# Fitting a nanobody to YbgC

How does a binder cover a surface where charged and greasy groups lie side by side? This site on YbgC, an acyl-CoA thioesterase from Haemophilus influenzae, combines glutamate-rich strands, nearby basic residues and a partly hydrophobic N-terminus. All structures and outcomes here are computed rather than measured, so the predicted effects on binding may be mistaken.

Target sequence: MLDNGFSFPVRVYYEDTDAGGVVYHARYLHFFERARTEYLRTLNFTQQTLLEEQQLAFVVKTLAIDYCVAAKLDDLLMVETEVSEVKGATILFEQRLMRNTLMLSKATVKVACVDLGKMKPVAFPKEVKAAFHHLK

Starting nanobody: QGQLVESGGGLVQPGGSLRLSCADAGSTFNTHKMGWYRQAPGKERELVARITFFGITKYADFVKGRFTISRDNAKSTLYLQMNSLKPEDTAMYYCAKAVLQPGRPSKDYWGQGTRVTVSA

Modelled complex:
């Protein structure tokens, strides 16, 4: 079972671009984050519920990103997300921003689970880990 | 979607080596993870190794460093180098790929398998 991935469409709007009509580099991080959030939603998890009920937040611990081909105004892109590692307190995501078959950008994102009352990393809830553990 | 075709199976003596290949004749569009599974007679299918699009590998515990998964994206081909083969490795070996679906979790696709027999 290799099926712990997700894709999510993003349209590039004027607000995402600079004066030349290409996407500003920081906007790529927003596209990737939206995709991770919507992936969690398809698995029946929302970040607000985790915050309110368990005082947990998912935070980016590390991020590495390559910018390969510029995205531009009116592009319809797909953010492709896969889970490559699930550990007690971290999940590693591999993400690609695609225009059809062309990869515009790729990122590796390590996300940690943090207990906001203690301000410390803690284990992800069992149900969250199980939702991503297709390959264990 | 595409069609996965495994090759490289056969009969080999204990301690021997085989290299399995899996050609993805279909589109690599939407494909992310690929992997090898095996199924021995009377047993359930089990993961042997998988590789992500970025090349991050994971191996089942029974591999113990004997097998190496690799991927040539330019040729749309997945490989499994199997060394120090044991009779316990006798099984049908299947190539699999995960294909992304917009707004939904990804879906797995399978090849028809290639047989590996390890016996004296």
């Amino acid at each position: 079972m290799l099926d712990n991935g997700f894709s999510f469409p993003v349209r590039v709007y004027y607000e995402d671009t600079d004066a030349g009509g290409v996407v500003y580099h920081a906007r790529y991080l927003h596209f990737f984050e939206r995709a991770r959030t919507e992936y969690l939603r398809t698995l029946n998890f929302t970040q607000q519920t985790l915050l309110e009920e368990q005082q947990l937040a998912f935070v980016v611990k590390t991020l590495a990103i390559d910018y390969c081909v510029a995205a531009k105004l009116d592009d319809l892109l797909m953010v492709e997300t896969e889970v490559s590692e699930v550990k007690g307190a971290t999940i590693l995501f591999e993400q690609r921003l695609m225009r059809n078959t062309l990869m515009l950008s790729k990122a590796t994102v390590k996300v940690a689970c943090v207990d906001l009352g203690k301000m410390k990393p803690v284990a992800f809830p069992k149900e969250v880990k199980a939702a991503f553990h297709h390959l264990k | 979607q595409g069609q996965l075709v495994e090759s490289g199976g056969g009969l080999v003596q204990p301690g021997g080596s085989l290299r399995l290949s899996c050609a993805d004749a279909g589109s690599t569009f939407n494909t992310h993870k690929m992997g090898w599974y095996r199924q021995a007679p009377g047993k359930e299918r089990e993961l042997v190794a998988r590789i992500t699009f970025f090349g991050i590998t994971k191996y089942a515990d029974f591999v113990k460093g004997r097998f190496t998964i690799s991927r040539d994206n330019a040729k749309s081909t997945l490989y499994l180098q199997m060394n120090s083969l044991k009779p316990e490795d006798t099984a049908m070996y299947y190539c699999a790929k995960a294909v992304l679906q917009p707004g939904r979790p990804s879906k797995d696709y399978w090849g028809q398998g290639t047989r590996v027999t390890v016996s004296a």

Numbering is sequential along each chain and follows no antibody scheme. Residues belong to the nanobody unless marked as the target's. Each design is compared with the parent sequence, the best one so far.

## CDR3 and its neighbouring loops

What does P to Y at position 102 do? Predicted affinity is essentially unchanged. In CDR3, the proline rests on target M78, and tyrosine also reaches target P9. Elsewhere, H32 leaves target E82 and K33 loses its salt bridge to it, which may offset the gain.

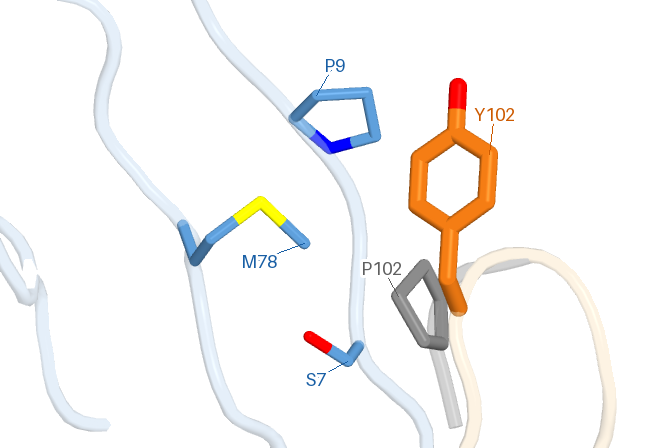
P to Y at position 102, with the old side chain gray, the new one orange, and target S7, P9 and M78 blue. Each close-up shows one of several predicted models, with close polar atoms joined by dashes; the description keeps to bonds found in a majority of the models.

How do F to N at position 53 and K to N at position 107 fare? The design underperforms in silico and cannot be placed reliably. In the parent sequence, F53 of CDR2 lies against target R96 and hydrogen-bonds through its backbone to target E82. K107 has no lasting contact, so the missing ring is the likelier cause.

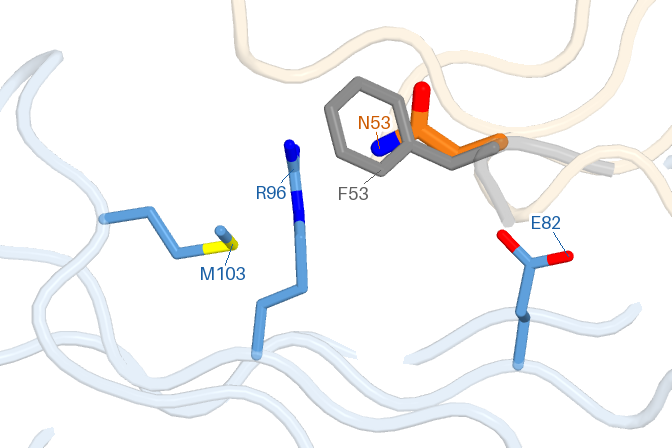
F to N at position 53, near target E82, R96 and M103.

What follows from N to S at position 30 and R to G at position 104? The design ties by the score. Both original residues only graze the target, and neither replacement holds a contact. The nanobody shifts, bringing F54 onto target T108 while F29 leaves target T101.

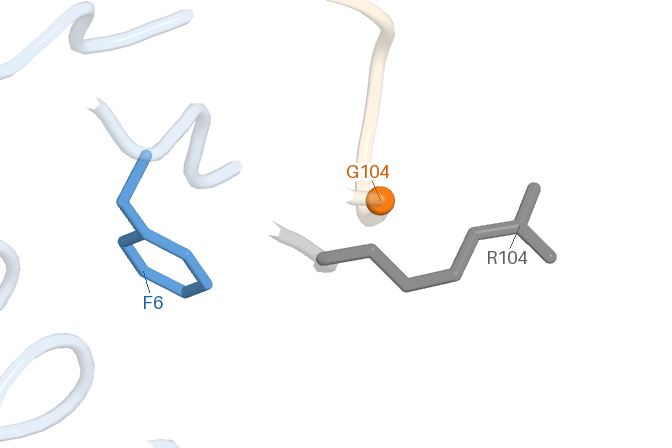
R to G at position 104, beside target F6.

What about T to Y at position 31, M to F at position 34 and F to Q at position 53? Predicted affinity decreases sharply, with no dependable binding geometry. In CDR1, the T31 backbone originally bonds to target R96, and M34 brushes target L2. Added bulk there, loss of the F53 ring, or both could be responsible.

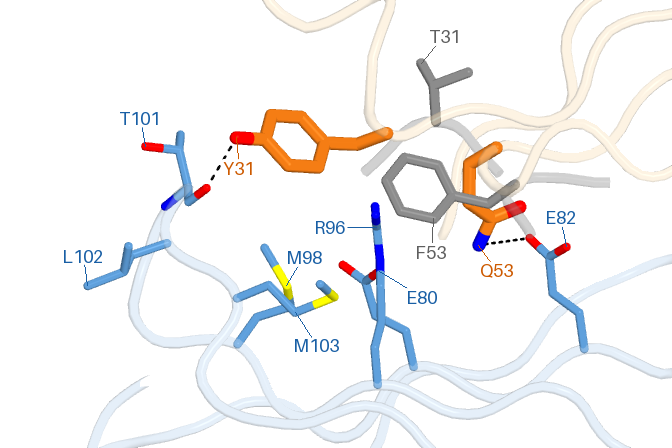
F to Q at position 53 and T to Y at position 31, near target E80, E82, R96 and M98.

How does P to Y at position 102 behave alongside S to A at position 106? The design matches the parent sequence in silico. Tyrosine trades target M78 for target P9. Alanine gives up serine's extra hydrogen bond to target G5 but keeps the bond between backbones, suggesting that the hydroxyl is dispensable.

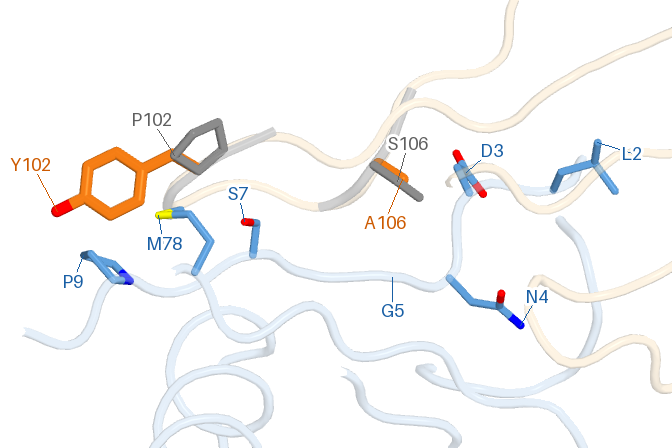
S to A at position 106 and P to Y at position 102, with target D3, G5, P9 and M78.

## Along the target's N-terminal segment

What comes of A to G at position 98, Q to L at position 101 and G to W at position 103? Predicted affinity holds level. Tryptophan covers target F8 and P9, and L101 bonds to target S7 through their backbones. However, G98 nearly loses target L2 and the K33 salt bridge disappears, so gains and losses may cancel.

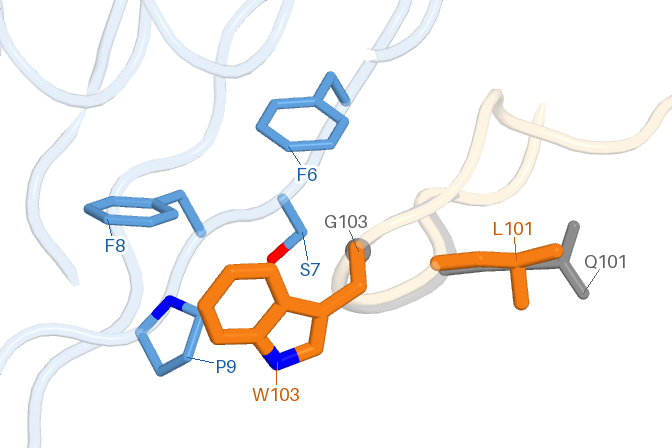
G to W at position 103 and Q to L at position 101, along target F6 through P9.

How does L to P at position 100 combine with P to Y at position 102? The design is inferior by the score, and its placement is uncertain. L100 normally fits against target G5, F6, S7 and E80. Since Y102 alone is neutral, suspicion falls on proline, which shortens the side chain's reach and constrains the backbone.

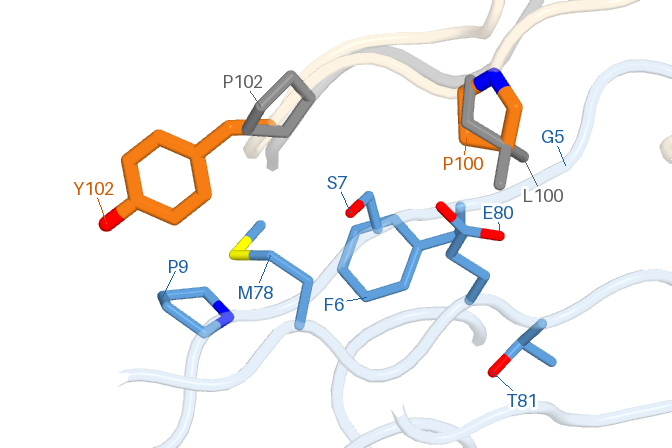
L to P at position 100 and P to Y at position 102, near target F6, S7, M78 and E80.

What happens with K to H at position 33 and A to M at position 96? The design underperforms badly in silico, leaving no trustworthy contacts. The original K33 touches target L2 and pairs with target E82, while A96 skims target L2. Histidine may lack the reach, or methionine may crowd this space.

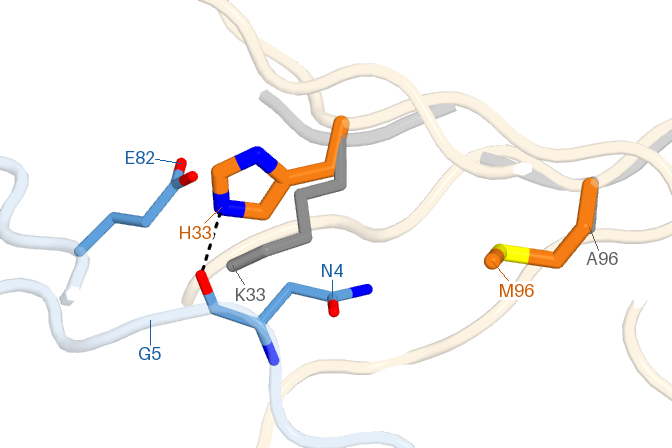
K to H at position 33 and A to M at position 96, near target N4, G5 and E82, with the old binder overlaid on the new pose.

And G to Q at position 103 with D to F at position 108? Predicted affinity decreases, and the complex is poorly defined. In the parent sequence, G103 bonds to the backbone of target S7 and D108 leans on target L2. Position 103 accepts tryptophan in another design, which points tentatively to F108.

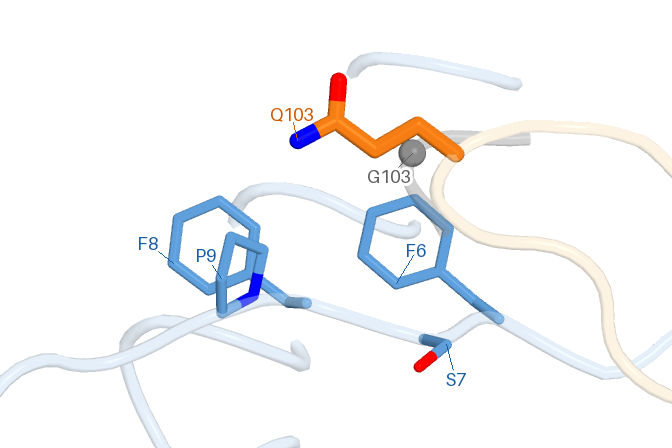
G to Q at position 103, beside target F6 through P9.

What does R to K at position 104 change? By the score, almost nothing. Both basic side chains sit at the fringe near target G5. S106 loses its hold on that glycine, while H32 gains target R96 and L47 gains target L135. The starting nanobody remains the parent sequence.

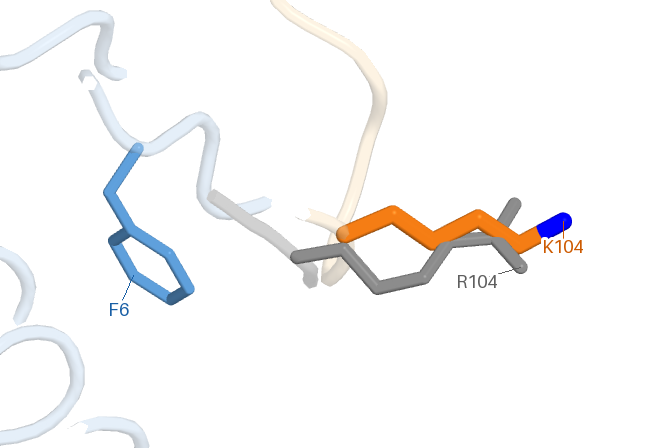
R to K at position 104, next to target F6.

## The acidic strands and their borders

What results from F to T at position 29, T to N at position 52 and F to E at position 53? The design is far inferior by the score, with no clear docking arrangement. Originally, F29 touches target N100 and T101, and T52 hydrogen-bonds to target E94. Glutamate at 53 could repel target E82, though the three effects cannot be separated.

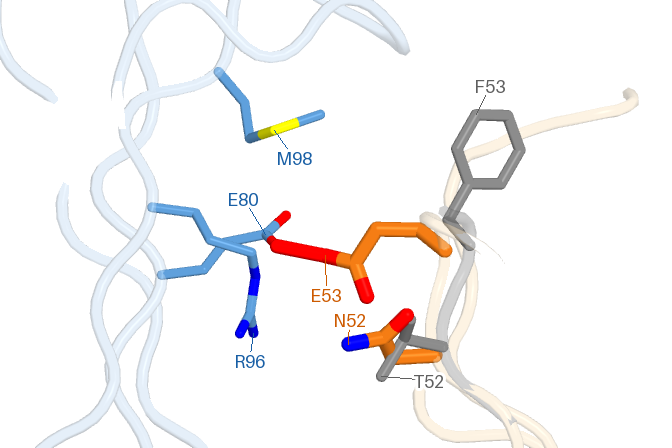
F to E at position 53 and T to N at position 52, near target E80, R96 and M98, with the old binder overlaid on the new pose.

How do F to L at position 29 and K to M at position 33 fare? Predicted affinity increases greatly, and both mutations enter the parent sequence. Methionine forfeits the salt bridge but still lies against target L2 and E82, and its backbone bonds to that glutamate. L29 has no steady contact, while F53 gains target E80 and T81. A flexible, neutral chain may be cheaper to bury beside leucine than lysine is, but neither mutation is tested alone.

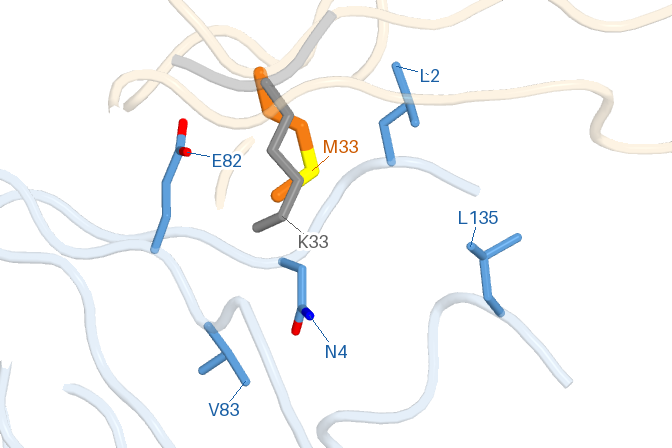
K to M at position 33, among target L2, N4, E82 and V83.

What is the effect of L to F at position 100? The design outperforms the parent sequence in silico and replaces it. Phenylalanine keeps leucine's contacts with target G5, F6 and E80 and extends to target S7 and E82. The broader ring probably fills the space between these two segments more completely.

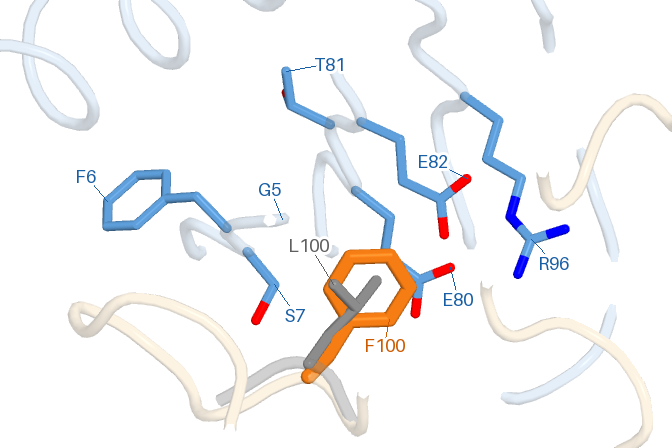
L to F at position 100, against target G5, F6, S7, E80 and E82.

What about R to H at position 50? Predicted affinity decreases. This CDR2 arginine hydrogen-bonds to the backbone of target S84, whereas histidine makes only glancing contacts and is probably too short to reach it. Y37 gains target H134 but loses a bond to the backbone of target L2.

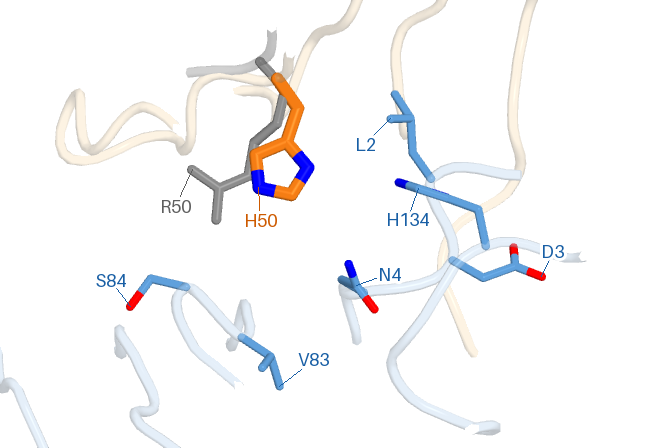
R to H at position 50, near target L2, S84 and H134.

What follows from F to H at position 53, F to Q at position 54 and K to E at position 107? The design underperforms by a wide margin in silico. H53 and Q54 add hydrogen bonds to target R96 and T108, respectively, but much of the rings' packing is lost, including that with target E80 and K106. M33 also leaves target E82, and E107 grazes target D3. The polar bonds seem a poor substitute for broad coverage.

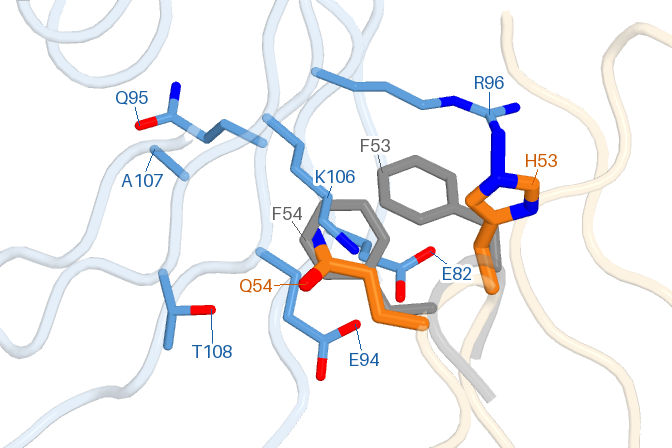
F to Q at position 54 and F to H at position 53, with target E82, E94, R96 and T108.

## The rim and centre of the site

How do I to T at position 56, R to K at position 104 and S to A at position 106 combine? The design is superior by the score, and all three mutations carry forward. Where isoleucine merely touches target E94, threonine hydrogen-bonds to it and meets target S84, although F54 loses its backbone bond to that glutamate. K104 stays peripheral, and A106 keeps its backbone bond to target G5. Those two mutations appear neutral in earlier designs, making T56 a plausible but unproven source of the gain.

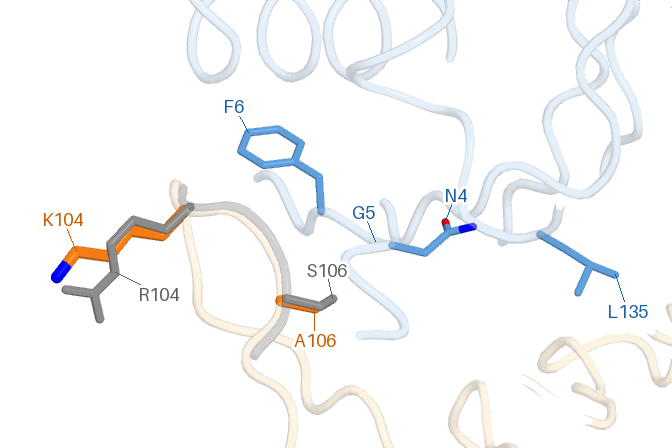
S to A at position 106 and R to K at position 104, near target N4, G5 and F6.

What does N to S at position 30 do alone? Predicted affinity stays about the same, and the parent sequence is retained. Asparagine rests on target T101, which the shorter serine scarcely reaches, suggesting that this contact matters little.

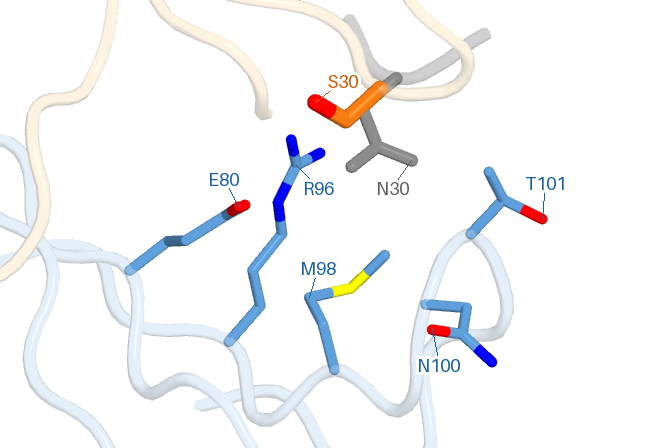
N to S at position 30, near target E80, R96 and T101.

What happens with R to N at position 50 and A to Y at position 96? Predicted affinity decreases steeply, and no reliable complex emerges. Asparagine, like histidine, probably cannot reproduce arginine's bond to target S84. Tyrosine may also overfill the spot where A96 meets target L2.

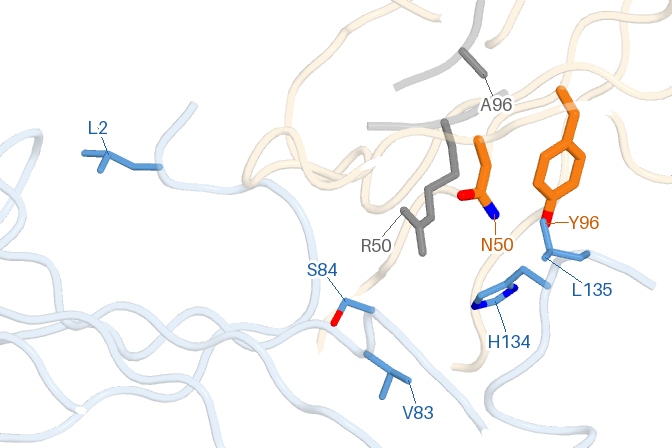
R to N at position 50 and A to Y at position 96, with target L2, S84 and L135.

How do F to K at position 53, F to K at position 100 and A to T at position 106 fare? The design is markedly inferior by the score, and its orientation is unresolved. Both original rings cover target E80 and E82, while A106 sits against target G5. Opposite charge apparently cannot replace that packing, although the branched threonine may contribute.

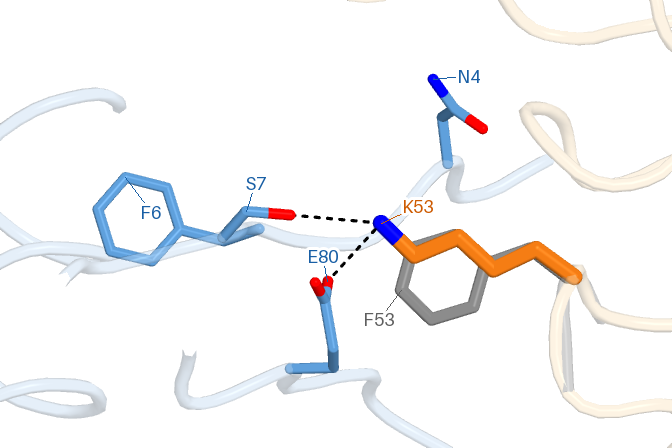
F to K at position 53, near target N4, F6, S7 and E80, with the old binder overlaid on the new pose.

## The whole interface

The best design carries L29, M33, T56, F100, K104 and A106. It far outperforms the starting nanobody in silico, and its interface is predicted with confidence.

Final sequence: QGQLVESGGGLVQPGGSLRLSCADAGSTLNTHMMGWYRQAPGKERELVARITFFGTTKYADFVKGRFTISRDNAKSTLYLQMNSLKPEDTAMYYCAKAVFQPGKPAKDYWGQGTRVTVSA

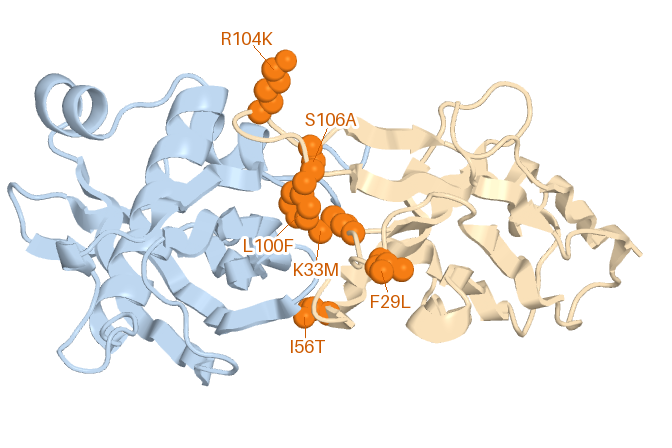
The final complex, with the target pale blue, the nanobody pale orange and mutated side chains as orange spheres.

The predictions favor broad, uncharged side chains over YbgC's charged strands: phenylalanine at 53, 54 and 100, and methionine at 33, introduced together with L29. Polar groups suit positions with a definite partner, with a long arginine at 50 reaching the backbone of target S84 and threonines at 52 and 56 bonding to target E94. Y37 and small residues at 96 and 98 accommodate target L2, while the CDR3 backbone pairs with target G5 and S7.

Positions 30, 102 and 104 appear more forgiving. Mostly on the evidence of combined mutations, the predictions disfavor polar or charged replacements for the central rings, proline at 100, shorter side chains at 50, and added bulk at 96 or 108.